Antibody swaps on a Janibacter PRC-barrel protein, worked through one at a time

The chemical problem here is a mixed surface. Part of the site is greasy and aromatic, including a tryptophan at the very end of the chain. Right beside it sit acidic and basic side chains, plus backbone that can take hydrogen bonds. A binder has to cover the grease without leaving charges badly matched. The target is the PRC-barrel domain-containing protein from Janibacter, and the binder is an antibody Fv with a heavy and a light chain. Everything below, structures and outcomes alike, comes from a structure prediction model; nothing was measured in an assay. Residues are numbered sequentially along each chain shown, not by an antibody scheme.

Target sequence: MPDPLATARRYLGRPVRTRRGVLLGRVSDVLSDAESRDPQWLVVRLRGVVPRHRPLPLQLVLEEEHALVAPISADVLRSAPVATVATDLRSSQEMSWRRYWSLAW
Starting antibody, the first reference: VH: QVQLVQSGAEVRKPGASVTVSCKTSGYTFTDYLIVWVRQAPGQGLEWMGVINPSNGVTYFAQKFKGRVTLTRDTSTSTVFMELSSLRSDDTAIYYCARVDIPESGGYYIFIIDFWGQGTLVTVSS VL: DIVMTQSPLSLPVTPGEAASISCRSSQSLLSSNFVYSFDWYLQKPGQSPQLLIYLASTRYTGVPHRFSGSGSGTEFTLKISRVEAEDVGVYYCMQRWDGVTFGQGTKVEIK

Modelled complex:
């Protein structure tokens, strides 16, 4: 049974970088499965003047001591669907995110 | 030399649970995903689920949701698969396998590149 | 679920012969970037599966060049230009576009 507060402290505010160390942004939210409460998505606030928020699947995120690492380019994350839906992942919205990220799982 | 070494064969009665371990070596444990795949006697391969050892996040095939649990111990570089409420048709060889996510020009590419030796689980009355 | 259908299911060959294995998916595996979420595996007798081809046509490290793969949306082919004795085993196709499913396998054996 995941502890929601521990999960939030683990990810919120953390920098997200490419494998080569390029800063993509910082975690602004964590979205969890409604049934299991297992965390499934990070919402990343991209670098830049205008706040932009993008979903990043946790299944693909590697945790390192100083950063979260995503094996993607900044352009891929910038082009992802907008992540402004606050709490419940509806199946159609999550499906579109999964299609963008080519998630098999 | 990448290795995934699994625990030994198990025999269980219907309704019991079983845990299979998968100890990894030769690479950085938390940099790669681990999937579980089974193969019933004389049958093909069936995917069960995946764990990210870096953060413990899991995703399961719908068929196995509620019966399979994946966990890891980063201090021993080991993944554990528990299958509960066993039935006779759960008799199979269970494999763990490593998933690489190489840098791609715009997509995640999941490459299942190294496999454990397999663990026979037999469920019989 | 995406169904993967292989043919043939059994393929006896003489060493030095070419071999061809087909796999059909129940829906397209092609992304907008013309990348296929489709791979080929070989399981030799008594061994675990091993990766041969990923992304339909890219040979995995150390895989001999006699193995080649191709595909077009829902139809995929693995070719072995000259079968060697070490190539015997069961060949599986796999999709990872929506969930993961494997074909039934093609058993290649020496006659």
């Amino acid at each position: 049974m995941p502890d929601p507060l521990a999960t939030a402290r683990r990810y919120l505010g953390r920098p997200v970088r490419t494998r080569r160390g390029v800063l993509l942004g910082r975690v602004s939210d964590v979205l969890s499965d409604a049934e299991s409460r297992d965390p499934q998505w990070l919402v990343v606030r991209l670098r830049g003047v205008v706040p932009r928020h993008r979903p990043l699947p946790l299944q693909l995120v590697l945790e390192e001591e100083h950063a979260l690492v995503a094996p993607i380019s900044a352009d891929v994350l910038r082009s992802a669907p907008v992540a402004t839906v606050a709490t419940d992942l509806r199946s159609s919205q999550e499906m579109s995110w999964r299609r963008y990220w080519s998630l098999a799982w | 030399q990448v290795q995934l070494v699994q625990s030994g064969a198990e025999v269980r009665k219907p309704g019991a649970s079983v845990t299979v371990s998968c100890k990894t070596s030769g690479y950085t444990f938390t940099d790669y995903l681990i999937v579980w795949v089974r193969q019933a006697p004389g049958q093909g391969l069936e995917w069960m689920g995946v764990i990210n050892p870096s953060n413990g996040v899991t995703y399961f095939a719908q068929k196995f949701k509620g019966r399979v649990t994946l966990t890891r111990d980063t201090s021993t570089s080991t993944v554990f698969m528990e299958l509960s409420s066993l039935r006779s048709d759960d008799t199979a060889i269970y494999y763990c396998a490593r998933v690489d996510i190489p840098e791609s020009g715009g997509y995640y590419i999941f490459i299942i590149d190294f496999w454990g030796q397999g663990t026979l689980v037999t469920v019989s009355s | 679920d995406i169904v993967m259908t292989q043919s043939p299911l059994s393929l006896p060959v003489t060493p030095g012969e070419a071999a061809s294995i087909s796999c059909r998916s129940s829906q397209s595996l092609l992304s907008s970037n013309f990348v296929y979420s489709f791979d080929w595996y070989l399981q030799k007798p008594g061994q675990s599966p091993q990766l041969l081809i990923y992304l339909a046509s890219t040979r995995y490290t150390g895989v001999p060049h006699r193995f080649s793969g191709s595909g077009s949306g829902t139809e995929f082919t693995l070719k072995i230009s000259r079968v060697e004795a070490e190539d015997v085993g069961v060949y599986y196709c796999m999709q990872r576009w929506d969930g993961v499913t494997f074909g039934q396998g093609t058993k290649v054996e020496i006659k």

In the starting model, heavy V35, W47, V50, Y59 and V99 all packed on target W105, with light V100 helping. Heavy N52, S54 and N55 hydrogen-bonded to target backbone between L58 and E63, and heavy Y108 and F110 covered L60 and its neighbors.

The first mutant was heavy L33Y, in CDR-H1. Judged against the reference, its predicted hold on the target was looser. L33 had only grazed target Q59 and W105, and the model found no placement for Y33 that it could trust. My inference is that the bulkier, more polar tyrosine suited this spot less well than leucine. The reference stayed as it was.

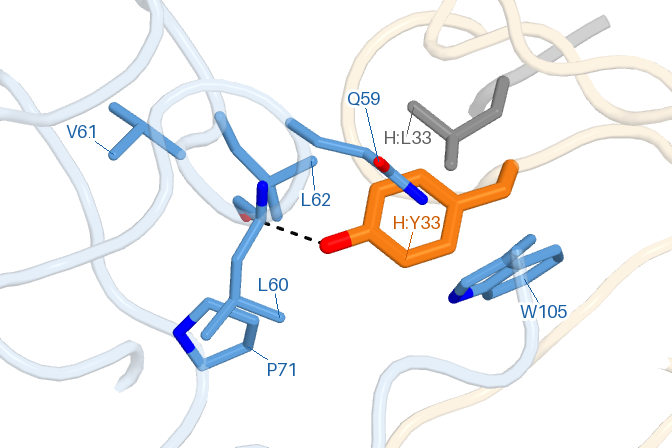
Close-up of heavy L33Y, with the old side chain in gray, the new one in orange and target residues including Q59, L62 and W105 in blue. Dashes in these pictures mark polar contacts in a single prediction; the text counts only contacts that most of the models share.

Next came a triple mutant: heavy S54L plus heavy Y59F plus light G99L. Applied to the reference, it strongly disfavored binding in the prediction. S54 had packed on target L62 and hydrogen-bonded to the backbone of E63, Y59 had packed on W105, and light G99 had paired backbone to backbone with A104. None of the new side chains got a reliable placement. Extra bulk at 54 and 99 may have hurt, but the three swaps can't be separated, so the reference was kept.

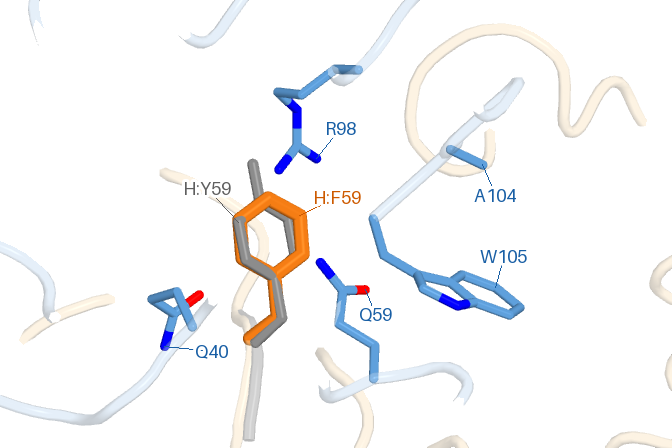
Close-up of heavy Y59F, laid onto the earlier design's pose, with target residues including Q59, A104 and W105.

Heavy S54Y was then tried alone. In this model, it appeared to leave the binder much worse at binding the target. The serine's contacts with L62 and E63 were the ones at stake, and Y54 had no dependable position to replace them. With a single swap the loss belongs to position 54, and the likely reason is size: a small side chain gave way to a large one. The reference did not change.

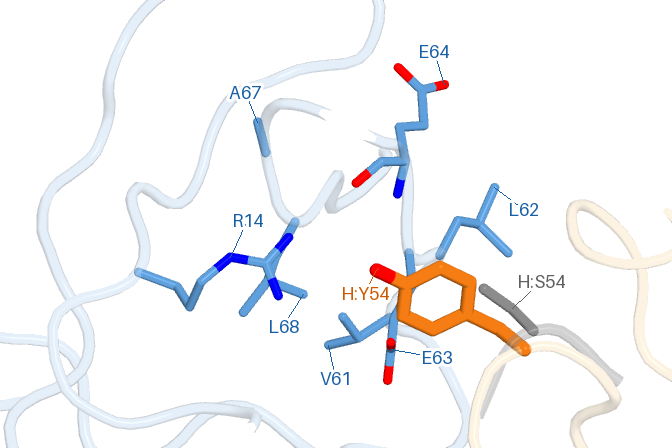
Close-up of heavy S54Y, laid onto the earlier design's pose, with target residues including V61, L62 and E63.

Another triple mutant followed: heavy S54I plus heavy Y59F plus light W97F. Relative to the reference, it made the predicted interaction with the target much weaker. S54 and Y59 stood to lose the contacts already described, while light W97 had only brushed target R99, L103 and A104. The model gave no trustworthy pose for any replacement. Bulk at 54 is again a plausible contributor, though this mutant can't prove it. The reference carried on.

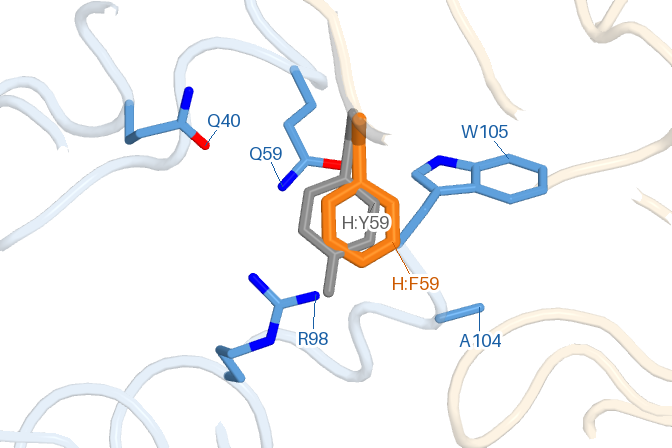
Close-up of heavy Y59F from this second triple mutant, laid onto the earlier design's pose, with target residues including Q59, A104 and W105.

The next mutant combined heavy L33F, heavy Y107H and light R96P. With these swaps, the binder was predicted to hold the target far less firmly. The old contacts offer little explanation: L33 and light R96 made only glancing ones, Y107 had no steady contact, and the new residues could not be placed with confidence. No single swap can be blamed, and the reference stood.

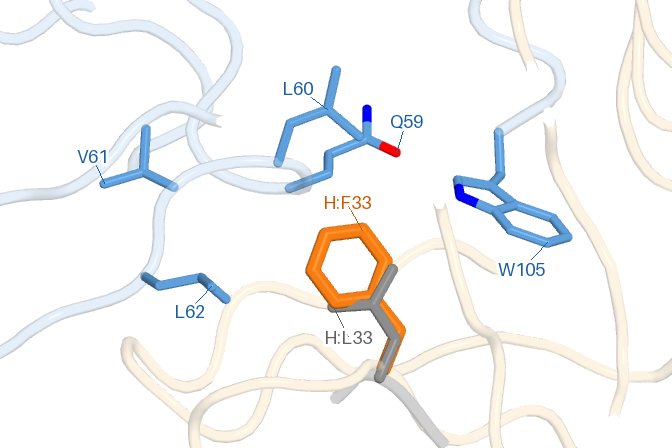
Close-up of heavy L33F, laid onto the earlier design's pose, with target residues including Q59, L62 and W105.

Heavy N55D, in CDR-H2, changed a neutral amide to an acid. Judged against the reference, the mutant's predicted hold on the target was looser. N55 had hydrogen-bonded to the backbone of L58 and packed on E63, and D55 had no well-defined pose. A likely reason is charge, since the swap put a negative group near the target's own glutamate. N55 stayed in the reference.

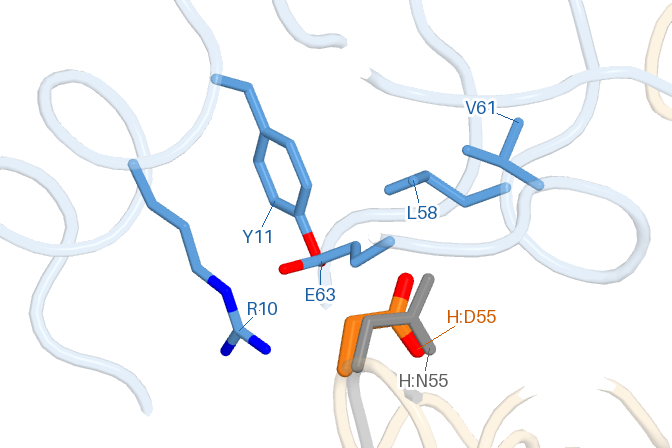
Close-up of heavy N55D, laid onto the earlier design's pose, with target residues including R10, L58 and E63.

Heavy D31R, in CDR-H1, reversed a charge. Applied to the reference, it strongly favored binding in the prediction. D31 had merely skimmed L62, while R31 formed a salt bridge with target E64. S54 and N55 also gained side-chain hydrogen bonds to the V61 backbone, although light G99 lost its pairing with A104. The inference is simple: a positive side chain suits an acidic neighbor better than a negative one does. R31 became part of the reference.

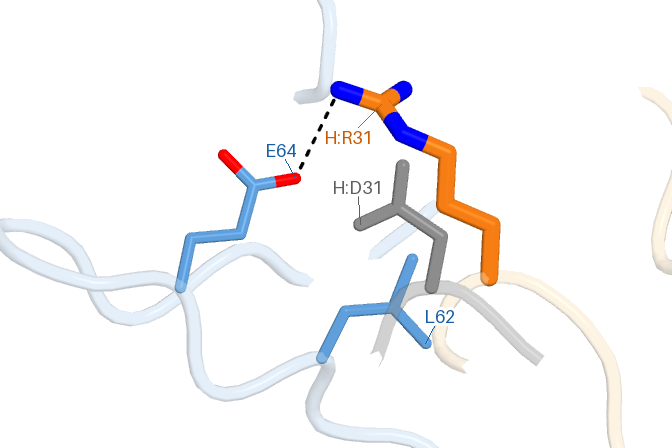
Close-up of heavy D31R, with target residues L62 and E64.

On that new reference came heavy N52D plus heavy S54A plus heavy F110L. In this model, the trio appeared to leave the binder much worse at binding the target. N52 had been hydrogen-bonding to the backbone of L58, Q59 and V61, S54 to that of V61 and E63, and F110 had packed on L60 and W105. The replacements had no reliable pose. Putting a charge where a neutral amide had served may be part of the cost, but the swaps came together. The reference was unchanged.

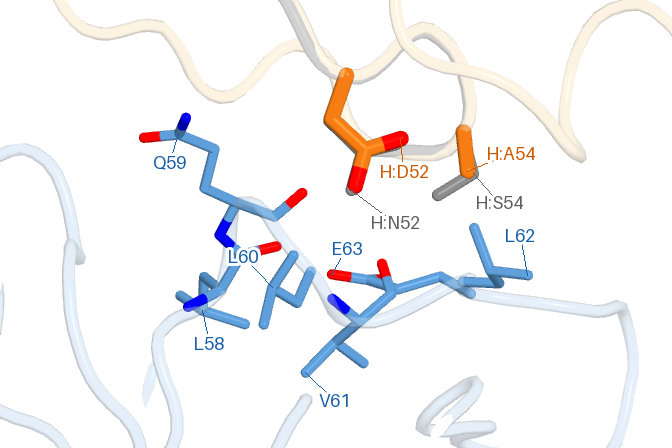
Close-up of heavy N52D and S54A, laid onto the earlier design's pose, with target residues including L58, V61 and E63.

Heavy P102E, in CDR-H3, was next. Relative to the reference, it made the predicted interaction with the target stronger. Neither P102 nor E102 had a steady contact of its own, so the swap's direct contacts don't explain the gain. The pose shifted around it: heavy E103 now packed on P71 and G106 paired with the S73 backbone, while the R31 salt bridge to E64 disappeared. E102 joined the reference.

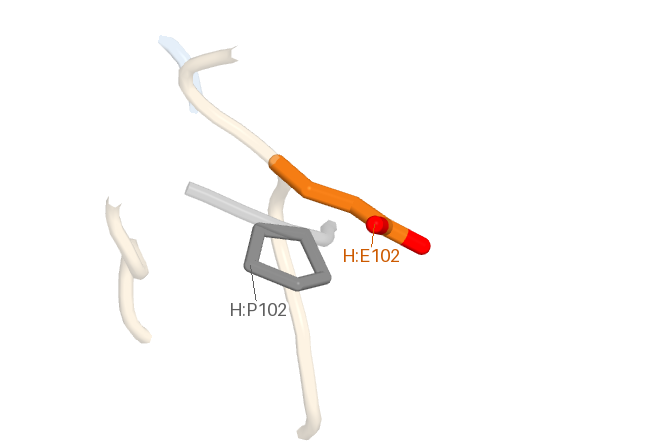
Close-up of heavy P102E, with no target residue close enough to be drawn.

Heavy N55L tested a greasy side chain at 55. With it, the binder was predicted to hold the target less firmly. L55 packed on V61 as well as E63, and its backbone hydrogen-bonded to R10. Elsewhere, though, I101 lost its backbone hydrogen bond to R19. Leucine can't hydrogen-bond through its side chain as asparagine can, which may matter beside so much polar surface. The reference kept N55.

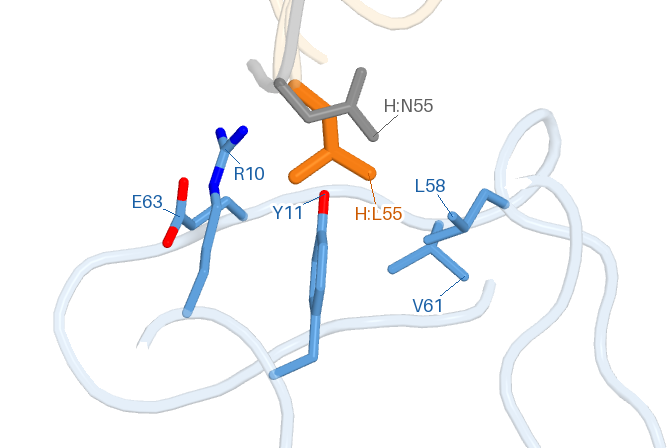
Close-up of heavy N55L, with target residues including R10, V61 and E63.

Then came heavy R31W plus heavy V50I plus light R96N. Judged against the reference, the predicted hold on the target was much looser. R31 had been near target R19, a like-charge clash; W31 instead packed on L62 and hydrogen-bonded to E64. I50 packed on Q59 rather than W105, and V35 lost W105 too. Light N96 still only grazed the target. Less cover on W105 may be the reason, but no swap can be singled out. The reference remained.

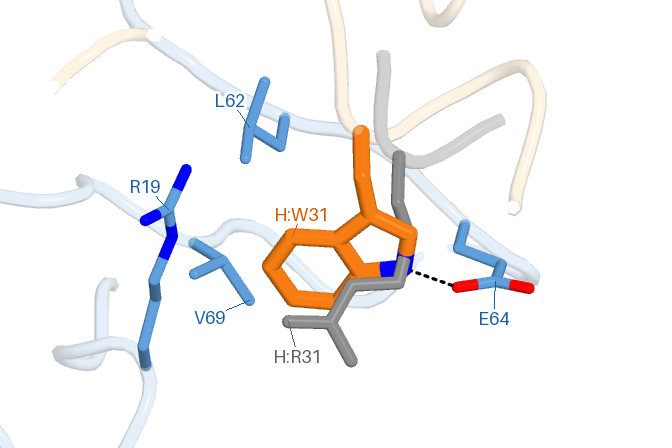
Close-up of heavy R31W, with target residues including R19, L62 and E64.

Heavy S54A plus heavy Y59N plus heavy E103F made the next mutant. Applied to the reference, the set favored binding in the prediction. A54 kept its packing on L62 and E63, and its backbone reached R10. N59 still packed on W105 and added a side-chain hydrogen bond to its backbone. E103 had packed on P71 and I72; F103 packed on V76, Y100 and W101 and paired with the backbone of P71 and S73. The pose shifted again, bringing heavy T30 onto E63. An aromatic among aromatics is a sensible match, but the credit is shared. All three swaps entered the reference.

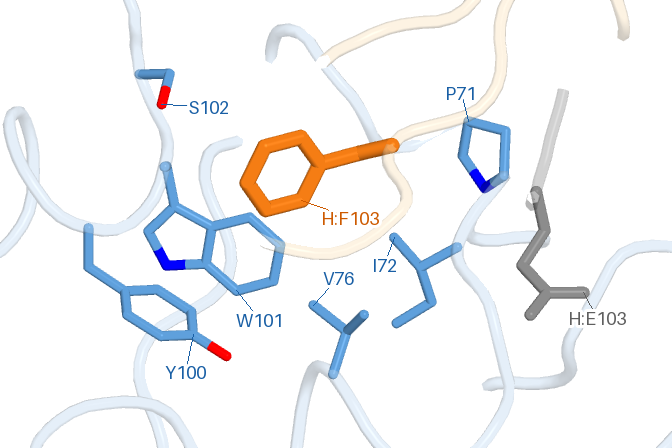
Close-up of heavy E103F, the old binder laid onto the new pose, with target residues including V76, Y100 and W101.

Light G99N was tested alone. In this model, it appeared to leave the binder no better or worse at binding the target. G99 and N99 both paired backbone to backbone with A104, so the likely reason is that the side chain added little. The reference kept glycine.

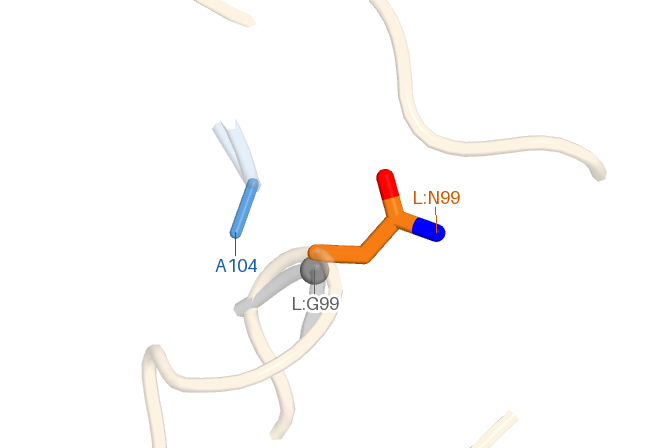
Close-up of light G99N, with target residue A104.

Heavy R31H went back to CDR-H1. Relative to the reference, it made the predicted interaction with the target weaker. In the current pose R31 again had its salt bridge with E64, despite lying near R19. H31 still packed on E64 but lost the salt bridge, and T30 lost its backbone pairing with E63. Histidine is usually a much weaker positive charge than arginine, which probably explains some of this. R31 stayed.

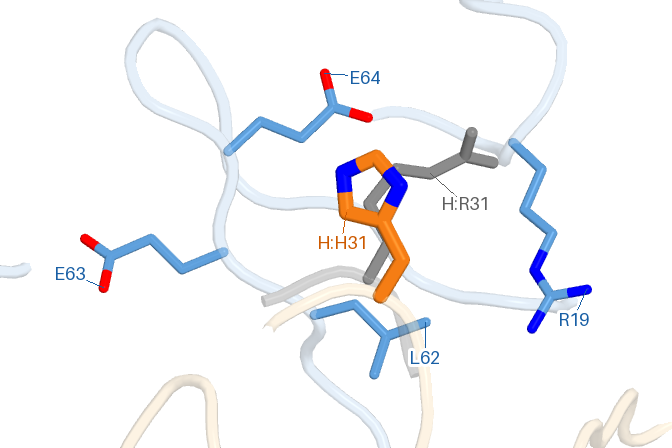
Close-up of heavy R31H, with target residues including R19, E63 and E64.

A further triple mutant joined heavy N59Y, heavy E102I and heavy Y108F. With these swaps, the binder was predicted to hold the target far less firmly. Y59 kept W105 but lost the hydrogen bond to its backbone. I102 lost the packing E102 had gained on P71 and I72. F108 still packed on L60 but lost the tyrosine's hydrogen bond to the W101 backbone. Lost polar contacts are a reasonable suspect, without saying which mattered most. The reference held.

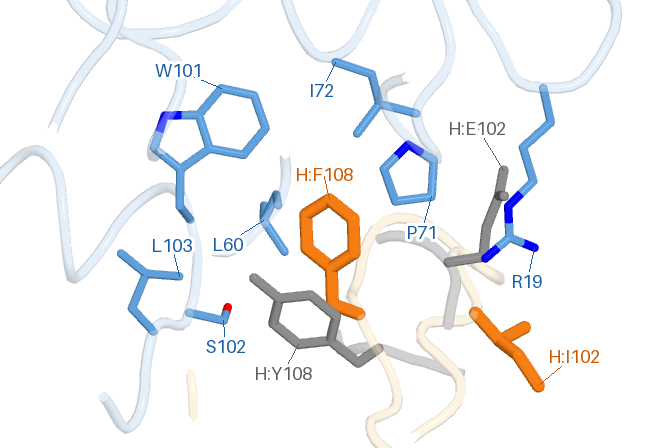
Close-up of heavy Y108F and E102I, with target residues including L60, P71, I72 and W101.

Heavy T30W plus heavy Y108T plus light G99N came next. Judged against the reference, the predicted hold on the target was much looser. W30 kept packing on E63 but lost the backbone pairing there. T108 just grazed W101 and S102, where Y108 had packed on L60 and W105. Light N99 kept its A104 pairing and had been neutral alone. Losing aromatic cover at 108 may matter, but T30W is tangled up with it. The reference was kept.

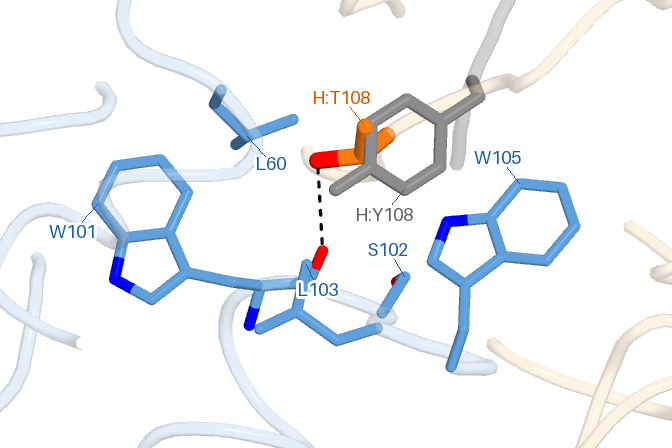
Close-up of heavy Y108T, with target residues including L60, W101 and W105.

Heavy F103E restored the older glutamate in the newer setting. Applied to the reference, it disfavored binding in the prediction. E103 packed on I72 and S73 and hydrogen-bonded to S73, but gave up F103's packing on V76, Y100 and W101. A charged side chain is probably a poor substitute for an aromatic one in that greasy patch. F103 stayed in the reference.

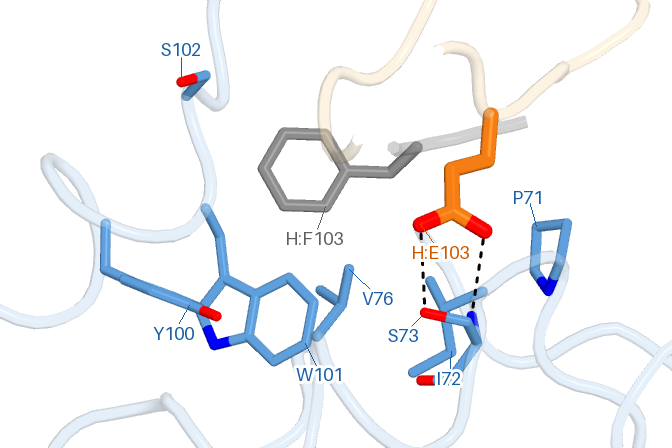
Close-up of heavy F103E, with target residues including S73, V76, Y100 and W101.

That leaves the reference with D31R, P102E, S54A, Y59N and E103F, all in the heavy chain, as the best design overall, predicted to bind far better than the start.

Final antibody: VH: QVQLVQSGAEVRKPGASVTVSCKTSGYTFTRYLIVWVRQAPGQGLEWMGVINPANGVTNFAQKFKGRVTLTRDTSTSTVFMELSSLRSDDTAIYYCARVDIEFSGGYYIFIIDFWGQGTLVTVSS VL: DIVMTQSPLSLPVTPGEAASISCRSSQSLLSSNFVYSFDWYLQKPGQSPQLLIYLASTRYTGVPHRFSGSGSGTEFTLKISRVEAEDVGVYYCMQRWDGVTFGQGTKVEIK

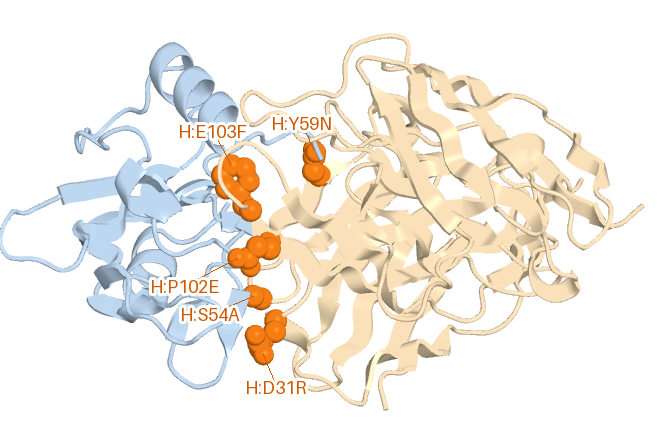
The whole final complex, with the target in pale blue, the binder in pale orange and the side chains that differ from the start as orange spheres.

So what does this target want from a binder, as far as the predictions go? At heavy 31 they favor a full positive charge facing E64: arginine beat aspartate by a wide margin and histidine plainly. At heavy 103 they favor an aromatic for V76, Y100 and W101, since going back to glutamate cost binding. At heavy 55 they favor asparagine, with both an acid and a leucine doing worse.

Heavy 54 should stay small. Tyrosine alone was very costly, and leucine and isoleucine sat in mutants that failed badly. Alanine is less settled, appearing in one poor trio and one good one. Leucine at heavy 33 was favored over tyrosine. Glutamate at heavy 102 helped, for reasons the contacts leave unclear.

Other lessons are more tentative because the swaps came in groups. Keeping N52 for the L58 to V61 backbone, N59 for W105, and Y108 for L60 and the W101 backbone looks prudent. V50 and F110 also cover W105 and are best left alone without better evidence. At light 99 the backbone contact with A104 seems to be what counts, and asparagine was tolerated. In general, avoid acids near E63 and E64, bulk at 54, and trading aromatic cover for charge around W101.